User: An aspartate on a helix, beside a patch of valines, marks this site on a DUF5615 domain-containing protein from Cyanophyceae.

Target: MRILLDECAPRPLKRELADYEIRTVTEMGWSGKKNGALLRLMNQEGFTVLLTTDQNLRYQQNLEQMDVAVIVLIAPSNRLADLVPLIPGVRDVLRTITSGQVVEVGAEQNVGEVER

Starting nanobody: QVQLQESGGGLVQAGGSLRLSCAASGRTDSINAMGWFRQAPGKEREFVAAIGRRYNIRYDADSVKGRFAISRDNAKNTVYLQMNSLKPEDTAVYYCAADEEAPYKLEESEVNYWGQGTQVTVSS

Co-folded model of the target and the binder:
Amino acid sequence: MRILLDECAPRPLKRELADYEIRTVTEMGWSGKKNGALLRLMNQEGFTVLLTTDQNLRYQQNLEQMDVAVIVLIAPSNRLADLVPLIPGVRDVLRTITSGQVVEVGAEQNVGEVER
Amino acid sequence: QVQLQESGGGLVQAGGSLRLSCAASGRTDSINAMGWFRQAPGKEREFVAAIGRRYNIRYDADSVKGRFAISRDNAKNTVYLQMNSLKPEDTAVYYCAADEEAPYKLEESEVNYWGQGTQVTVSS
Repeated sequence: MRILLDECAPRPLKRELADYEIRTVTEMGWSGKKNGALLRLMNQEGFTVLLTTDQNLRYQQNLEQMDVAVIVLIAPSNRLADLVPLIPGVRDVLRTITSGQVVEVGAEQNVGEVER
Repeated sequence: QVQLQESGGGLVQAGGSLRLSCAASGRTDSINAMGWFRQAPGKEREFVAAIGRRYNIRYDADSVKGRFAISRDNAKNTVYLQMNSLKPEDTAVYYCAADEEAPYKLEESEVNYWGQGTQVTVSS
């Protein structure tokens, strides 16, 4: 499994998944690519999971044909401190996600929520 | 151990909206994933949407993507399915489902608890 961290997310976030093979859009030289072009590049380079904060990807078509799944992070902001608390949920998704799936992690009410 | 009770079904015109609710009672602290399946006449039951407990992980079927929204109120042990832009093809009995082990993903053969079902009918 090779994970691509989309450029809309802070690059240091990949440290929270350092036990996975994870790369950033920037380190691949793919900055500014539109979603369709990005998915083709992912397929060509063997990336199977896109980790993003772009909620438009909820409606992305052709993911199964590209052998790609998408994880959309839903947080109050794209800042690292707001995204790190979602990482345990991302790990749960990574265990079972398959190509063609779009899975959302987090919600406004649940970010930093204390369970009681 | 756990009982699931659906509500909110009914008859609606195409393009309309309905909101389904599923309230869990009993040992609700043992429930992890919750969600919805549906069965149209003469068809197999199919997955609609699921939501996790801790991280609000959401996952829906391609056929409803962008039209249905699943949500959960853990304080009320209730899951909701907001159904917008309804089509005649959405006509089915909708079943609430709950699983004790899965963090968010519902596999029909592994679901621990089912509701009785609520009918949704979409007329043209």

How do they meet?

Reply: The binder's CDR2 forms backbone hydrogen bonds with target Glu104 and Gly106, while CDR3 meets the target helix at that aspartate, Asp92, and at Thr96. Numbering is sequential along each chain, not an antibody scheme. All structures and binding outcomes here are computed, not measured.

User: In the first trial, is Tyr55Leu worse at binding than the parent, meaning the best design so far?

Reply: Yes, it is predicted to be far worse. The tyrosine rests against target Pro88 and Gly89, its backbone bonding to Gly106. Leucine yields no reliable pose, perhaps because that surface needs a flat ring.

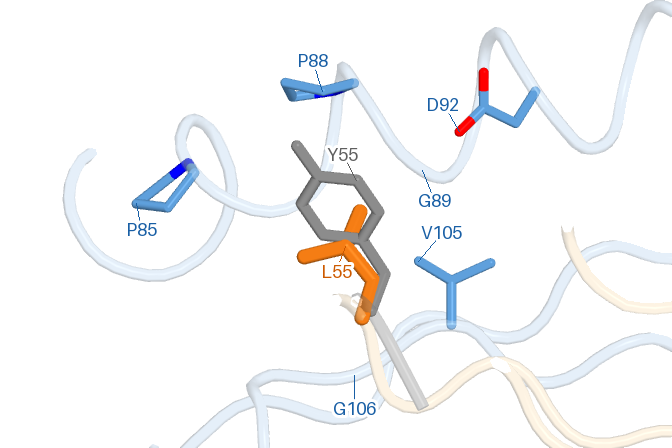
Tyr55Leu, with the old side chain gray, the new orange, and target residues including Pro88, Gly89 and Gly106 blue. These views use one predicted model apiece and draw its polar contacts as dashes; only those that persist from model to model count as bonds in the text.

User: Does Ile57Trp/Arg58Tyr reduce affinity?

Reply: Yes, predicted affinity drops sharply. Binder Ile57 touches target Gly89, Val93 and Val105, and binder Arg58 pairs backbones with target Glu104. The variant cannot be placed confidently. Crowding is plausible, but this trial cannot separate the mutations.

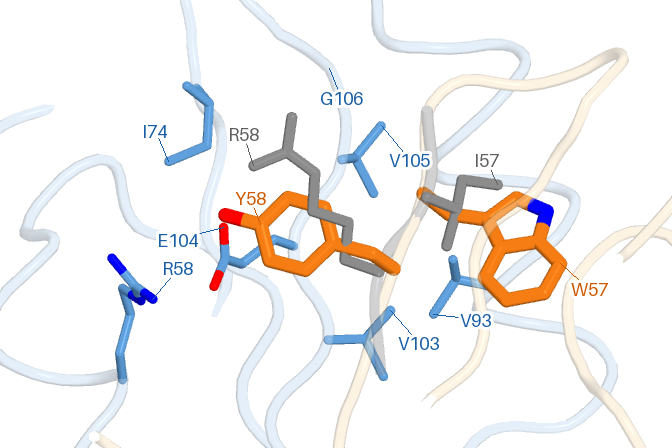
Ile57Trp/Arg58Tyr laid onto the parent's pose, near target Val93, Glu104 and Val105.

User: What happens to affinity with Asp29Ser?

Reply: Predicted affinity holds about steady, so the parent stays. Neither side chain at this CDR1 position keeps a target contact, although a backbone hydrogen bond appears between binder Arg54 and target Gln109.

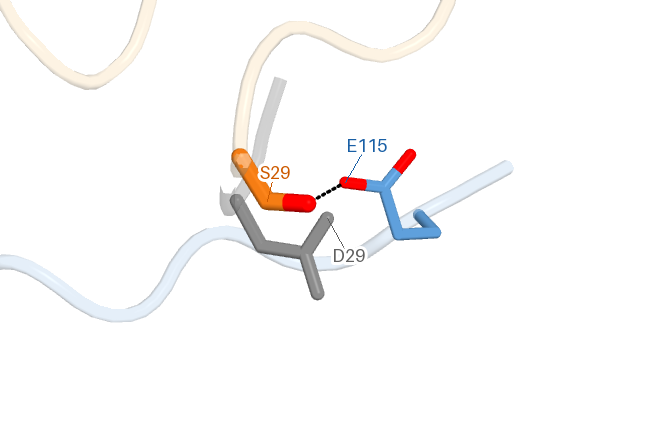
Asp29Ser, shown with target Glu115.

User: Is binding stronger or weaker with Ile57Gln?

Reply: Much stronger in the prediction, and this becomes the parent. Glutamine keeps isoleucine's contacts with target Val93 and Val105 while hydrogen bonding to Asp92 and the Gly89 backbone. Its carbon stem probably suits the valines as its amide reaches the helix. Binder Arg54 again gains its bond to target Gln109.

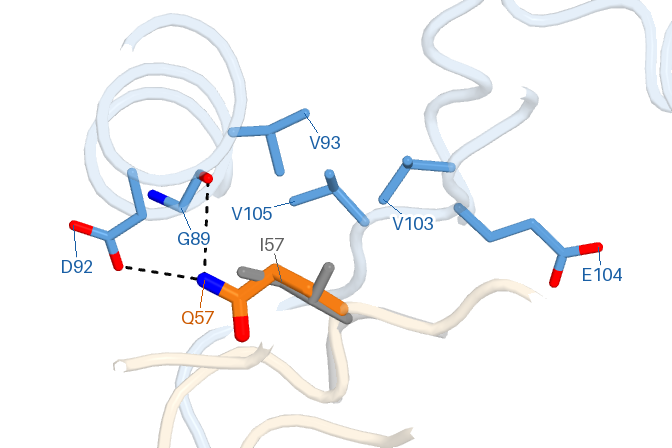
Ile57Gln among target Gly89, Asp92, Val93 and Val105.

User: Describe how Tyr55Phe binds compared with the parent.

Reply: It is predicted to bind far more weakly. In this parent the tyrosine touches target Pro88, Gly89 and Glu108, whereas phenylalanine gives no dependable pose. A ring alone seems insufficient, though the contacts do not explain why the hydroxyl matters.

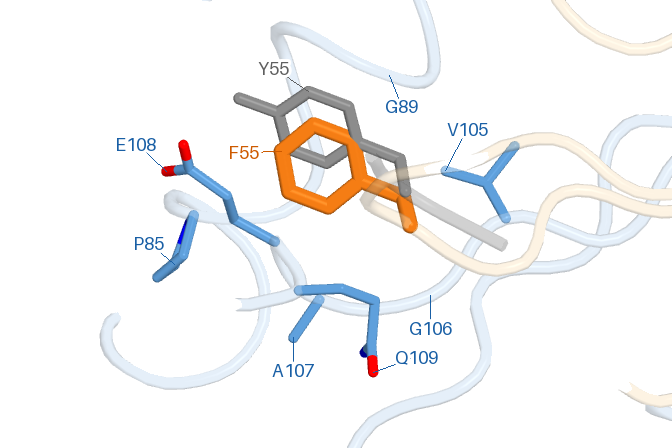
Tyr55Phe laid onto the parent's pose, near target Gly89, Gly106 and Glu108.

User: Does Arg58Tyr alone help or hurt?

Reply: It hurts predicted binding badly. The arginine holds target Glu104 through both a backbone hydrogen bond and a salt bridge. With tyrosine no convincing complex emerges, suggesting the positive charge matters.

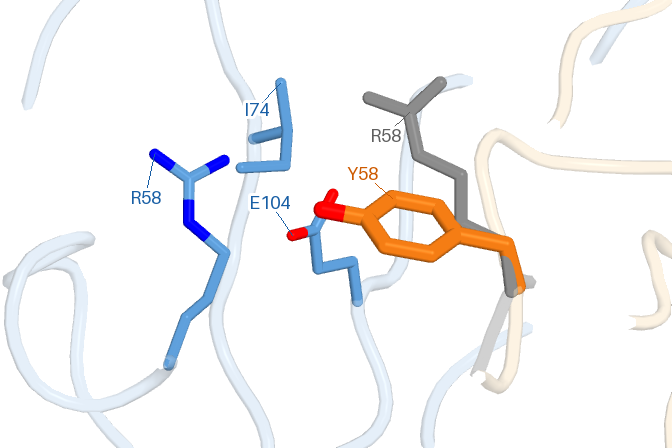
Binder Arg58Tyr laid onto the parent's pose, with target Arg58, Ile74 and Glu104.

User: Is Tyr55Gly worse at binding than the parent?

Reply: Yes, far worse as modelled, with no trustworthy pose. Glycine removes the ring lying against target Pro88, Gly89 and Glu108, and may also loosen the loop that bonds to target Gly106.

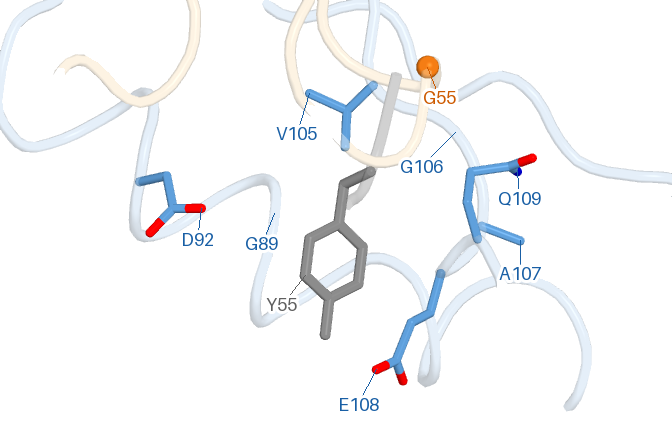
Tyr55Gly laid onto the parent's pose, near target Gly89, Gly106 and Glu108.

User: Does Pro103Leu reduce affinity?

Reply: Yes, computed affinity falls steeply. The proline sits against target Asp92, while the leucine variant has no reliable placement. Proline's rigid ring may help shape CDR3.

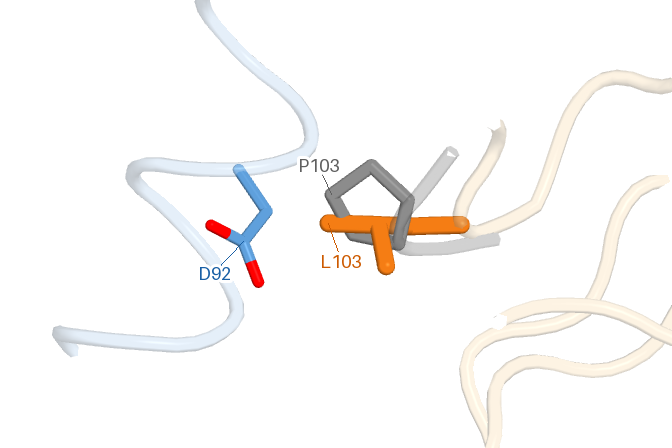
Pro103Leu laid onto the parent's pose, beside target Asp92.

User: What happens to affinity when Gln57Asn is introduced?

Reply: Predicted affinity falls greatly, and the pose becomes uncertain. Asparagine keeps the amide but is one carbon shorter, probably too short to reach target Gly89 and Asp92 while covering Val93 and Val105 as glutamine does.

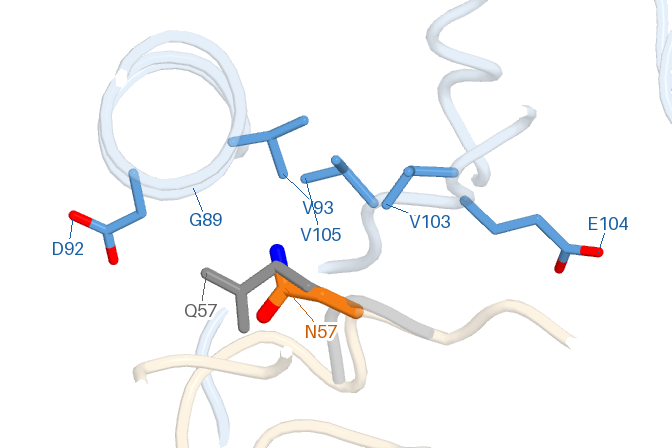
Gln57Asn among target Gly89, Asp92, Val93 and Val105.

User: Stronger or weaker with Arg54Asn/Asn56Phe?

Reply: Far weaker, by prediction. Binder Arg54 forms a salt bridge with target Glu108 and a backbone bond with target Gln109, which binder Asn56 also touches. The variant lacks a credible pose. Lost charge, added bulk or both could be responsible.

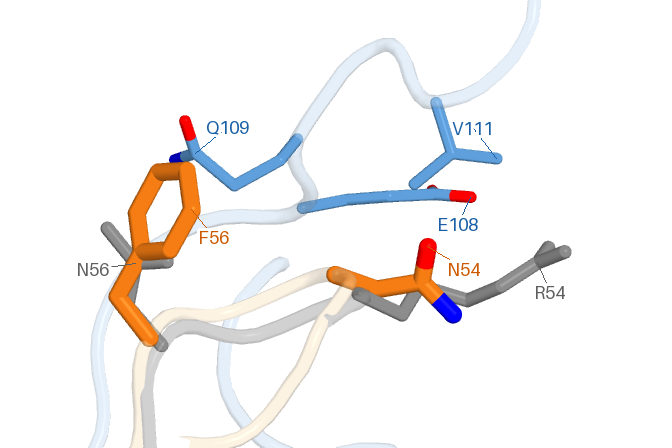
Arg54Asn/Asn56Phe laid onto the parent's pose, near target Glu108, Gln109 and Val111.

User: How does Asp29Ser/Ala102Ser bind compared with the parent?

Reply: It is predicted to bind more tightly, so both mutations join the parent. Neither position touches the target steadily, before or after. A salt bridge appears between binder Asp60 and target Arg58, but the contacts do not show why. Asp29Ser was neutral on an earlier parent and Ala102Ser is untested alone, so the credit belongs to the pair.

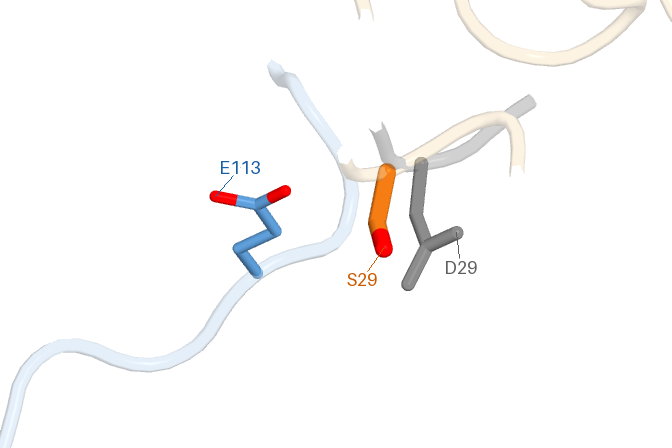
Asp29Ser, shown with target Glu113.

User: Does Arg53Ser help or hurt?

Reply: It hurts predicted binding. The arginine lies against target Val111 and hydrogen bonds to its backbone, whereas serine only grazes target Gln109, presumably lacking the reach. Binder Arg54 also loses contact with target Val111, and binder Asp60 loses its salt bridge.

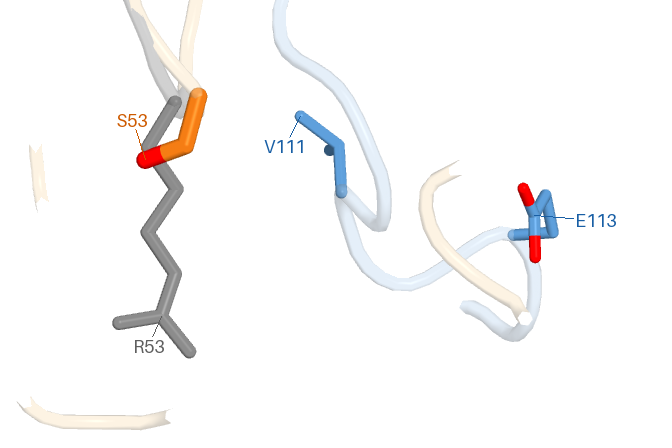
Arg53Ser with target Val111 and Glu113.

User: Is Ser29Asn/Tyr104Gln worse at binding than the parent?

Reply: Yes, it is expected to be far worse, and its placement is unreliable. Binder Tyr104 covers target Val93 and Val103 and hydrogen bonds to Thr96, while binder Ser29 has no lasting contact. Losing the ring is the likelier cause, though this trial does not isolate it.

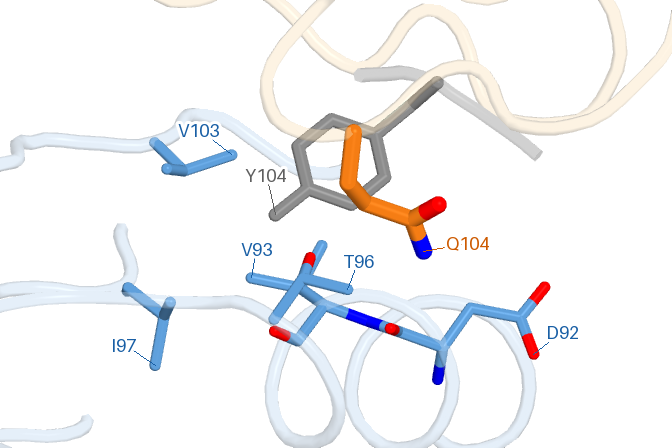
Tyr104Gln near target Val93, Thr96 and Val103.

User: Does Tyr104Ser reduce affinity?

Reply: Yes, modelled affinity is greatly reduced. Serine still hydrogen bonds to target Thr96 but no longer touches Val93 and Val103, suggesting that nonpolar packing is what counts. Elsewhere, binder Gln57 loses its bond to target Gly89, and binder Arg53 and Arg54 loosen their hold on target Val111.

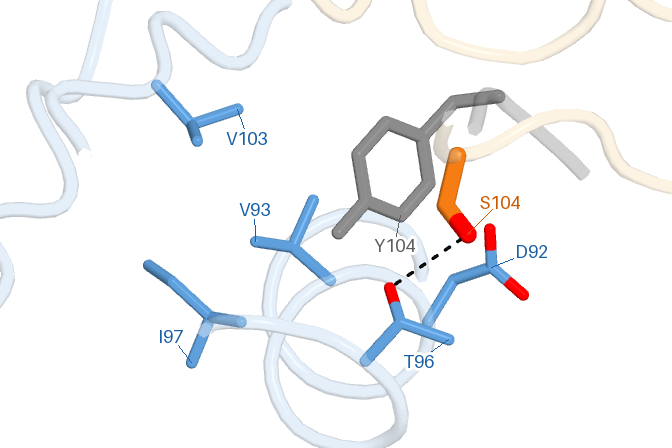
Tyr104Ser near target Val93, Thr96 and Val103.

User: What happens to affinity with Pro103Asn?

Reply: Predicted affinity falls sharply. Asparagine keeps proline's contact with target Asp92 and even adds a hydrogen bond to it, while binder Asp60 loses its bridge to target Arg58. As with leucine, losing proline's stiffness may be the main cost.

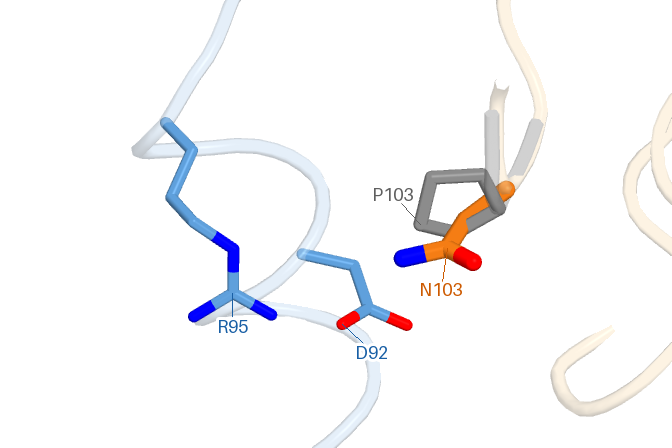
Pro103Asn with target Asp92 and Arg95.

User: Is binding stronger or weaker with Tyr104Trp?

Reply: Stronger in the prediction, and the mutation is kept. Tryptophan retains tyrosine's contacts with target Val93 and Val103 and a hydrogen bond to Thr96. It adds packing against target Asp92, Thr96, Ile97 and Gln101, plus a bond to the Asp92 backbone. The larger ring probably fills the space between helix and strand more fully.

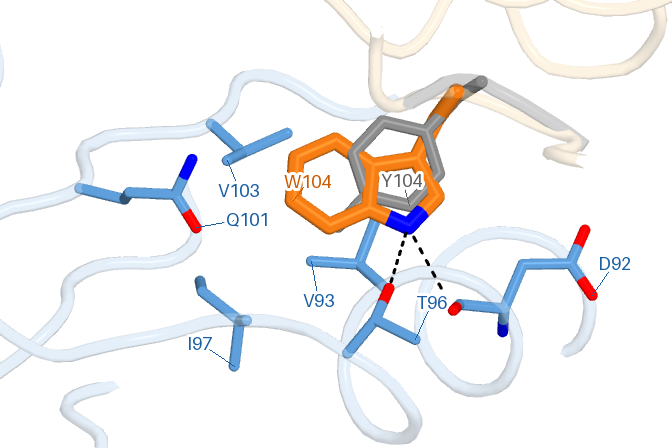
Tyr104Trp among target Asp92, Val93, Thr96, Ile97, Gln101 and Val103.

User: Which design is best overall?

Reply: Asp29Ser/Ile57Gln/Ala102Ser/Tyr104Trp, which has a confidently modelled interface and is predicted to bind far better than the start.

Final sequence: QVQLQESGGGLVQAGGSLRLSCAASGRTSSINAMGWFRQAPGKEREFVAAIGRRYNQRYDADSVKGRFAISRDNAKNTVYLQMNSLKPEDTAVYYCAADEESPWKLEESEVNYWGQGTQVTVSS

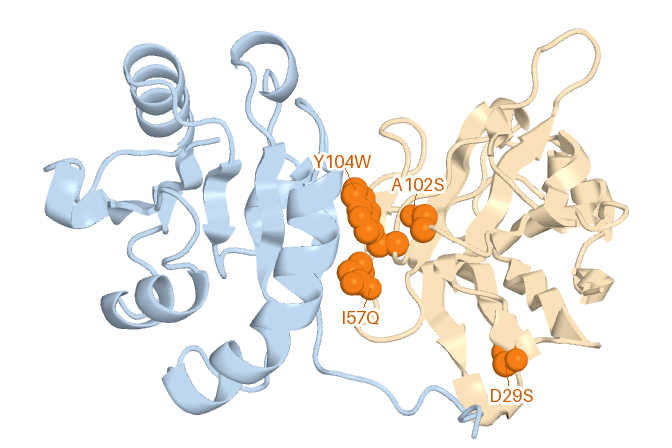
The whole final complex, target pale blue and binder pale orange, with side chains that differ from the start as orange spheres.

User: What does this target want from a binder?

Reply: The predictions favor side chains that cover the target's valine patch while hydrogen bonding to its helix: glutamine at binder position 57 and a large aromatic, preferably tryptophan, at 104. They also favor keeping the binder's Tyr55 and Pro103 against that helix, and its arginines at 53, 54 and 58 facing target Val111, Glu108 and Glu104 respectively, though the case for Arg54 rests on a double mutation. Serines at binder positions 29 and 102 are favored together, without direct contact.

To follow the predictions, avoid shortening binder side chains 53, 57 or 104, removing the charge opposite target Glu104, replacing binder Tyr55 even with phenylalanine, or trading the CDR3 proline for an extra hydrogen bond.